# Substitutions in a nanobody against a Monosporascus EthD domain-containing protein

The target was an EthD domain-containing protein from Monosporascus.

Target sequence: MPATLVLAYPRGSNLDLTYYIDKHLPIALPALTRAGLVSWRVSKAAPGRDGQPASHEVFVFFEFEGVEQIARIAAPENAKANKDASEDLPNYSRLPPISWVVEETASAKLWTDVADCPRTGKEGRGRG

Starting nanobody (both chains numbered sequentially): QVQLVESGGGLVQPGGSLRLSCAASGSILGFLLMGWYRQAPGEQRESVASMFINGLTKYADSVKGRFTISRDNAKNTVALQMNSLKPEDTAVYYCHAIDSLRFPFKEYWGQGTQVTVSS

Structures and binding outcomes alike came from computational models of the complex, not from measurements.

## 1. I98Y

The starting nanobody served as the first reference, the design to beat. Its CDR3 residue I98 rested against A74 in a target helix. Assessed against the target, mutant I98Y showed a predicted loss in affinity. The tyrosine still touched A74 and added a hydrogen bond to its backbone, while binder I53 reached target V101. These added contacts did not explain the loss.

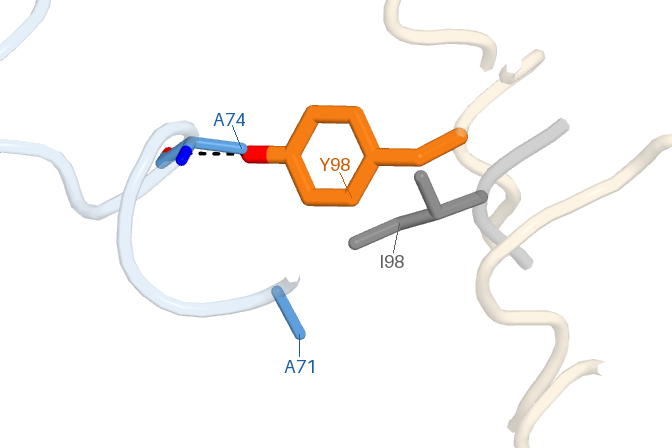
I98Y beside target A71 and A74, with the old side chain gray, the new one orange and target residues blue. Dashes in these pictures mark polar contacts in a single prediction; the text counts only contacts that most of the models share.

## 2. S100A

S100 in CDR3 hydrogen-bonded through its backbone to S99 on a target strand. The prediction flagged S100A as probably neutral for affinity, and the reference stayed. Alanine made the same backbone bond, suggesting that the serine hydroxyl contributed little.

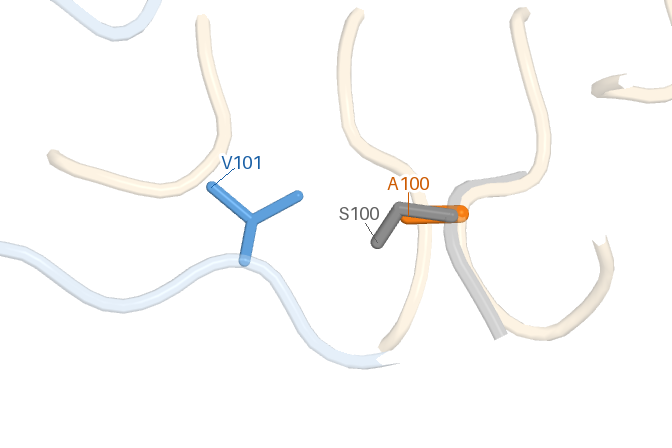
S100A beside target V101.

## 3. L101I and P104D

In CDR3, L101 grazed target I98 and S99, and P104 lay against the target's helical S86. Together, L101I and P104D weakened predicted binding. The mutant could not be placed reliably on the target. Branching near the backbone, loss of proline's rigidity or the new charge might each have disturbed the loop.

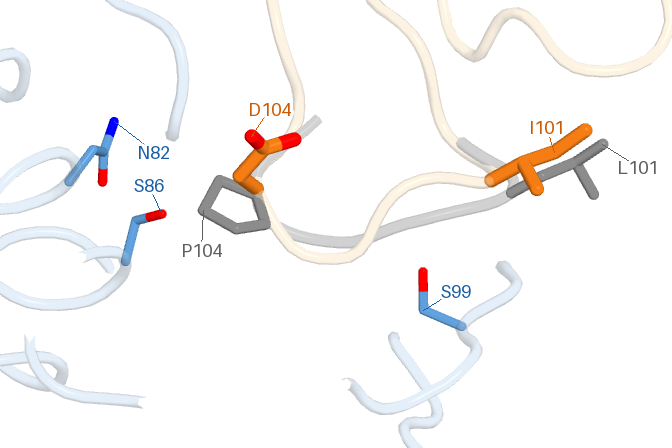
L101I and P104D with target N82, S86 and S99.

## 4. F52L and F103R

F52 in CDR2 covered the target's helical V67, E68 and A71, while F103 in CDR3 met target L5, L7 and I73. F52L with F103R made for a worse binder in the model. Leucine retained only E68 and arginine only L7, although binder I53 gained target V67 and the L101 backbone bonded to target S99. Reduced hydrophobic coverage and a charge among nonpolar residues were both plausible causes.

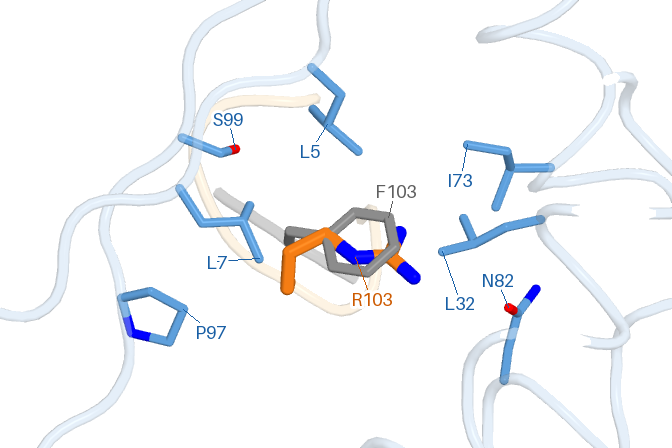
F103R among target residues including L5, L7, I73 and S99.

## 5. F52I

This mutant changed only F52, the ring spanning target V67, E68 and A71. When F52I went into the binder, predicted affinity fell. Isoleucine kept V67 and E68 but no longer reached A71. Although similarly hydrophobic, it probably covered the helix less well than a broad, flat ring.

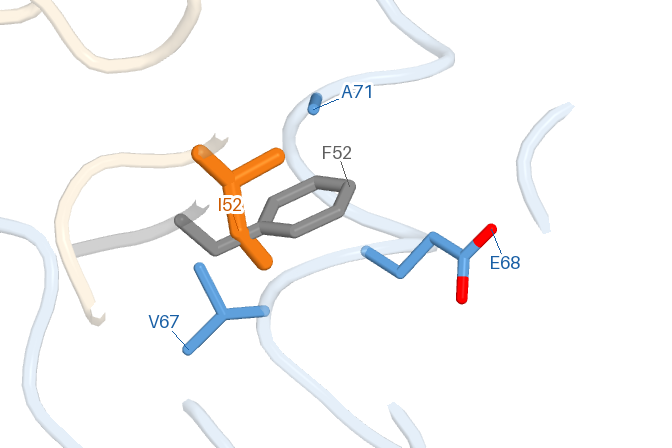
F52I against target V67, E68 and A71.

## 6. L32A

L32 in CDR1 bridged I70 and A71 of the target helix and V101 of a target strand. With L32A, the binder was expected to grip the target far worse. No trustworthy binding arrangement emerged. A methyl group was probably too short to fill the nonpolar space between helix and strand.

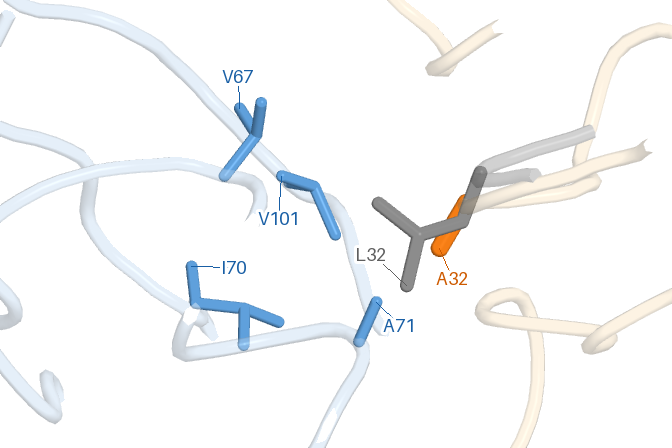
L32A with target V67, I70, A71 and V101.

## 7. F103L and E107L

In CDR3, F103 sat against target L5, L7 and I73, whereas E107 only brushed target A74. The mutant combining F103L and E107L showed a computed gain in affinity and became the reference. L103 kept just L7, and L107 remained marginal. However, the L101 backbone gained a hydrogen bond to target S99, and binder F105 reached target A74. A smaller residue at 103 may have let the loop settle better, though removing the charge at 107 could also have helped.

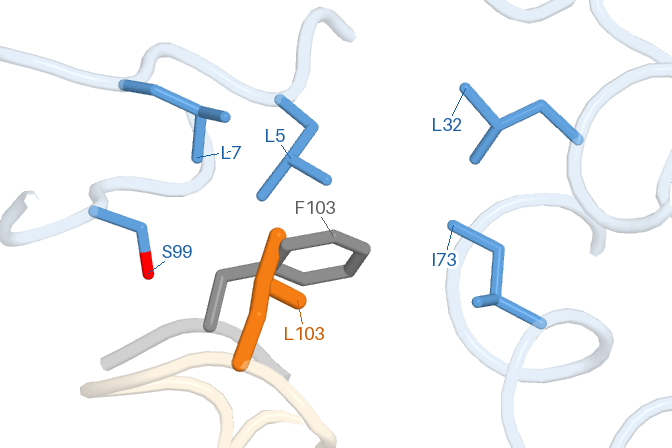
F103L near target L5, L7, I73 and S99.

## 8. F105M

In the new reference, F105 of CDR3 joined the target's strand residue L5 to its helical I70, I73 and A74. F105M was flagged for a predicted drop in affinity. Methionine held I73 and A74 but lost L5 and I70. A slender, flexible chain apparently could not fill this hydrophobic patch as the ring had.

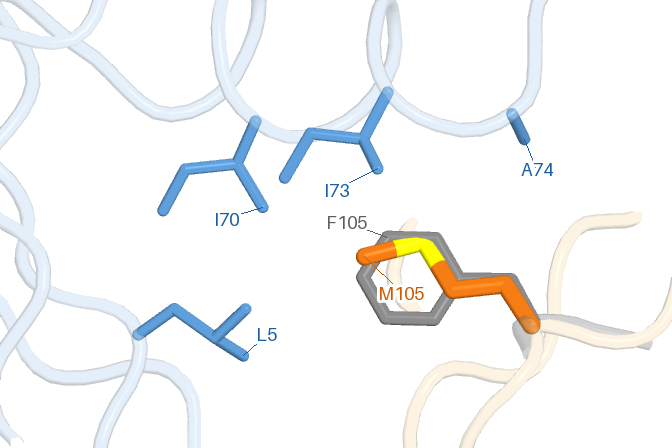
F105M with target L5, I70, I73 and A74.

## 9. N54I

N54 in CDR2 touched target V67 and hydrogen-bonded to E103 on a target strand. N54I weakened modelled binding. Isoleucine still contacted both residues, but the hydrogen bond was gone. The likely cost was leaving the glutamate's carboxylate beside a nonpolar group that could not bond to it.

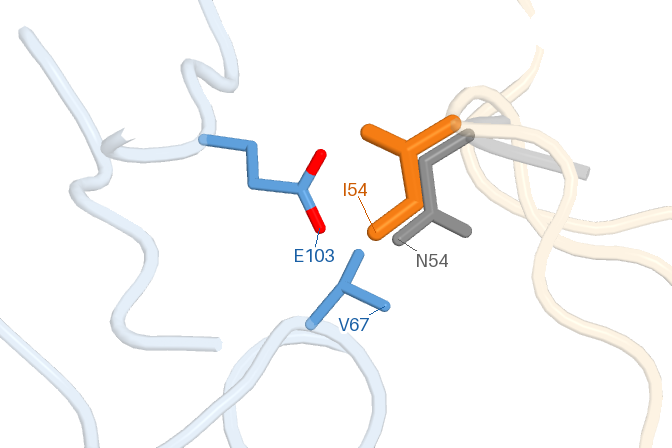
N54I beside target V67 and E103.

## 10. F52L and R102L

F52 lay across target V67, E68 and A71, while R102 in CDR3 skimmed the target from P96 to S99. F52L with R102L made for a far worse binder by prediction. L52 lost A71, as isoleucine had, and L102 stayed loosely near target P97 and S99. Poorer helix coverage probably contributed, but its share could not be separated from that of removing the arginine.

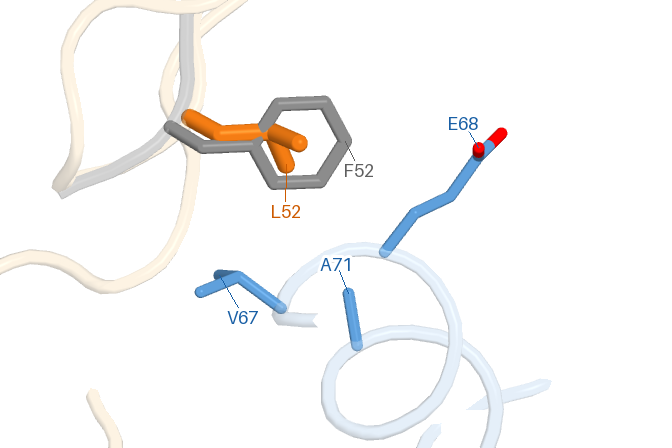
F52L against target V67, E68 and A71.

## 11. I98V and R102D

Binder I98 now made only faint contact with target A71 and A74, as did R102 with target P96 to S99. When I98V and R102D were introduced, computed affinity fell sharply. The model found no dependable placement. The reference's light contacts did not explain so large a loss; either the shorter side chain or the reversed charge might have unsettled CDR3.

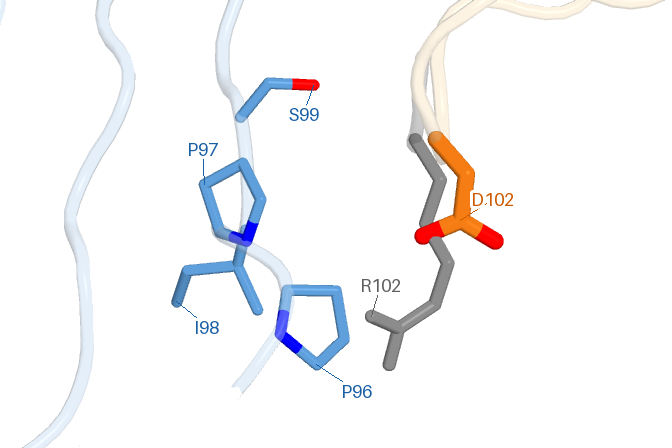
R102D near target P96, P97, I98 and S99.

## 12. I98N

Here binder I98, at the fringe of target A71 and A74, was replaced alone. With I98N, the predicted grip on the target was far worse, and the bound position became uncertain. Asparagine is similar in size but polar. Since tyrosine had also fared worse, isoleucine's nonpolar shape may have supported the loop in ways its sparse target contacts did not reveal.

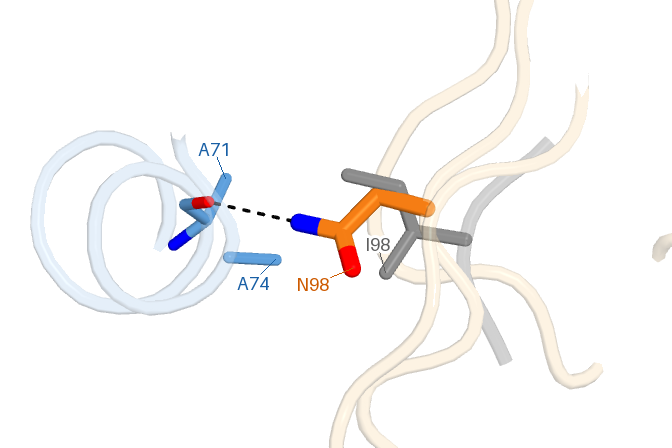
I98N near target A71 and A74.

## 13. F52G

F52G removed the entire side chain that covered target V67, E68 and A71. This mutant showed a large predicted loss in affinity, with no reliable bound structure. Where isoleucine had preserved part of the helix contact, glycine offered no side chain, and it may also have loosened CDR2.

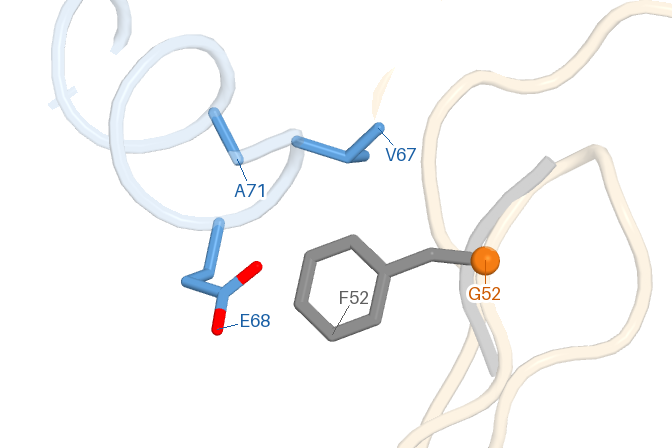
F52G with target V67, E68 and A71.

## 14. F105L

The F105 ring contacted target L5, I70, I73 and A74. The model flagged F105L for a decline in affinity. Leucine retained only I73. Binder I98 gained target A71 and L103 gained target S99, but binder L32 lost target V101 and L101 lost its hydrogen bonding to S99. As with methionine, a smaller hydrophobe seemed insufficient, and here the disturbance spread to other residues.

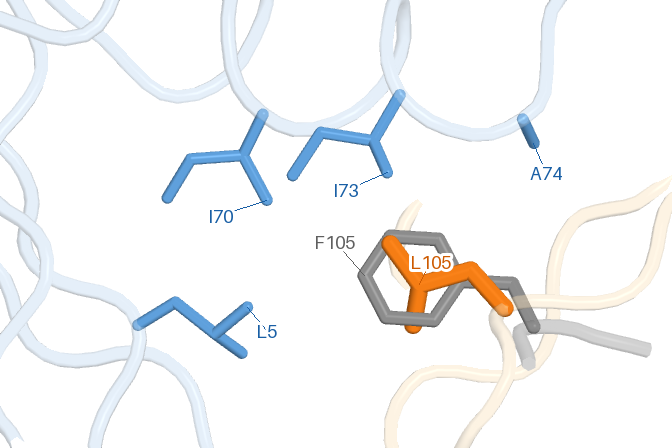
F105L with target L5, I70, I73 and A74.

## 15. L101H

L101 in CDR3 engaged target S99 through backbone hydrogen bonding, including a backbone-to-backbone link. L101H improved predicted binding, and this mutant became the reference. Histidine kept the same bonding, so the contacts did not account for the gain. A more polar side chain may simply have suited a position where leucine buried little surface.

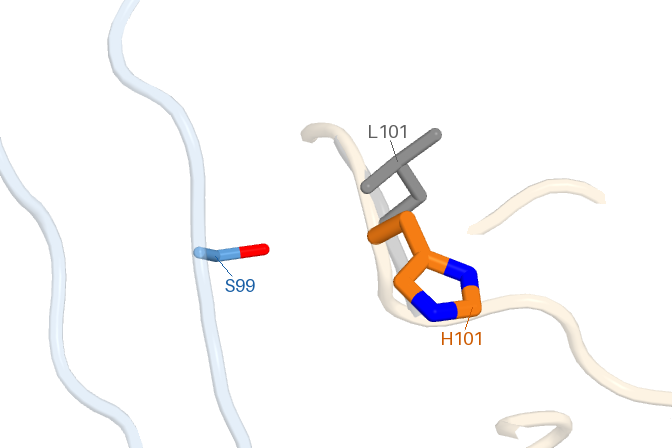
L101H beside target S99.

## 16. S100P

Binder S100 still bonded to target S99 through its backbone. S100P made for a better binder in the model and was carried forward as the reference. Proline kept that bond and added contact with target V101. H101 came to lie against target W100, and the R102 backbone bonded to S99, while H101 lost its own bonding there and F105 lost target A74. Since alanine had been neutral, the benefit probably came from proline's ring, which can restrain a loop while supplying nonpolar surface.

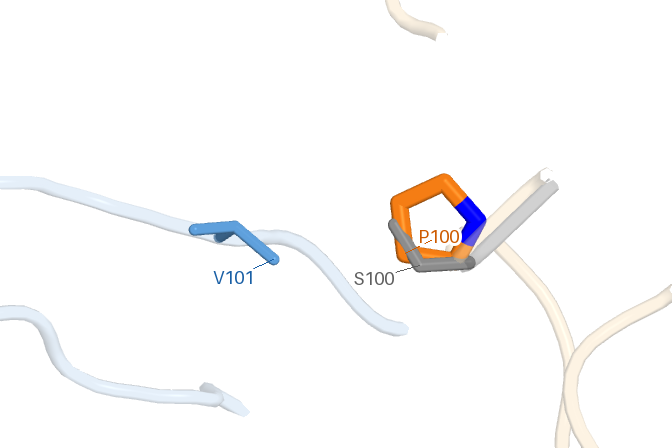
S100P beside target V101.

## 17. F52Y and F105Y

In this reference, F52 touched target V67 and E68, and F105 touched target L5, I70 and I73. When F52Y and F105Y added a hydroxyl to each ring, predicted affinity fell steeply. Y52 gained A71, while Y105 exchanged L5 for A74. H101 left target W100 and regained a backbone link to S99, and R102 lost its bond to S99. Either hydroxyl might have been poorly accommodated in these largely nonpolar sites, so being aromatic was apparently not enough.

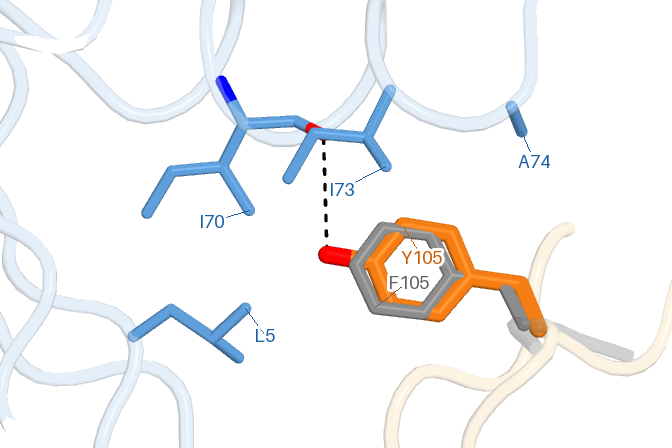
F105Y with target L5, I70, I73 and A74.

## 18. L103F

L103 rested on target L7, and L103F restored the starting residue. With this substitution, the binder was expected to grip the target worse. Phenylalanine recovered L5 and I73, and binder I98 gained target A71, but H101 lost target W100. The larger ring may have displaced the neighboring loop. This isolated a preference for leucine at 103 in this background, leaving the contribution of E107L unresolved.

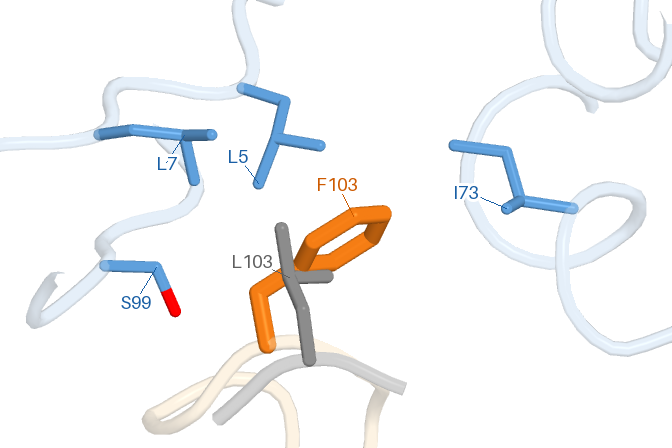
L103F among target L5, L7, I73 and S99.

## The best design and what the target favored

The best design was mutant 16, carrying S100P, L101H, F103L and E107L, all in CDR3. Its interface was modelled confidently, and it was predicted to bind far better than the starting nanobody.

Final sequence: QVQLVESGGGLVQPGGSLRLSCAASGSILGFLLMGWYRQAPGEQRESVASMFINGLTKYADSVKGRFTISRDNAKNTVALQMNSLKPEDTAVYYCHAIDPHRLPFKLYWGQGTQVTVSS

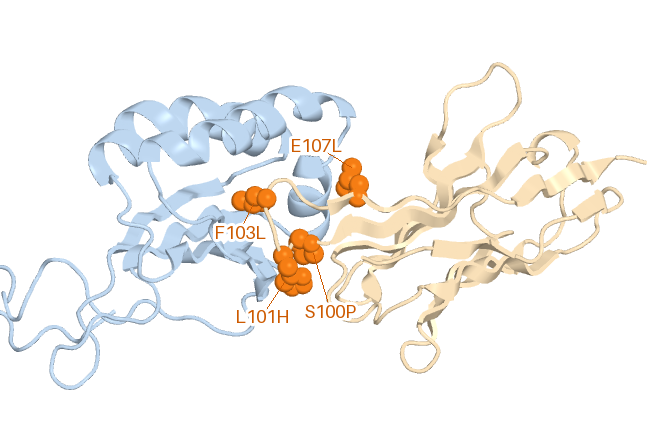
The whole final complex, with the target pale blue, the binder pale orange and side chains differing from the start as orange spheres.

The predictions favored well-fitted hydrophobic side chains over the target's helix and neighboring strands: binder L32 against target V67, I70, A71 and V101, F52 against V67 and E68, and F105 against L5, I70 and I73. At binder position 103, beside target L7, they preferred leucine to phenylalanine despite its narrower reach.

Along the target strand from S99 to V101, they favored a rigid proline at binder position 100 and histidine at 101, the latter against target W100. The P100 and R102 backbones bonded to target S99, and binder P104 rested on target S86. The target's acidic residues had polar partners: binder N54 hydrogen-bonded to E103, and the unchanged K58, initially close to the like-charged target R72, ended in a salt bridge with E68.

The predictions argued against shrinking binder L32, F52 or F105, making N54 nonpolar, or replacing binder I98 with tyrosine or asparagine. Paired tyrosines at 52 and 105 were also disfavored, as were the combinations that replaced R102 or P104 or put arginine at 103, though none of these was tested alone. Overall, they favored side chains whose size and polarity fitted each site over those that merely touched more of the target.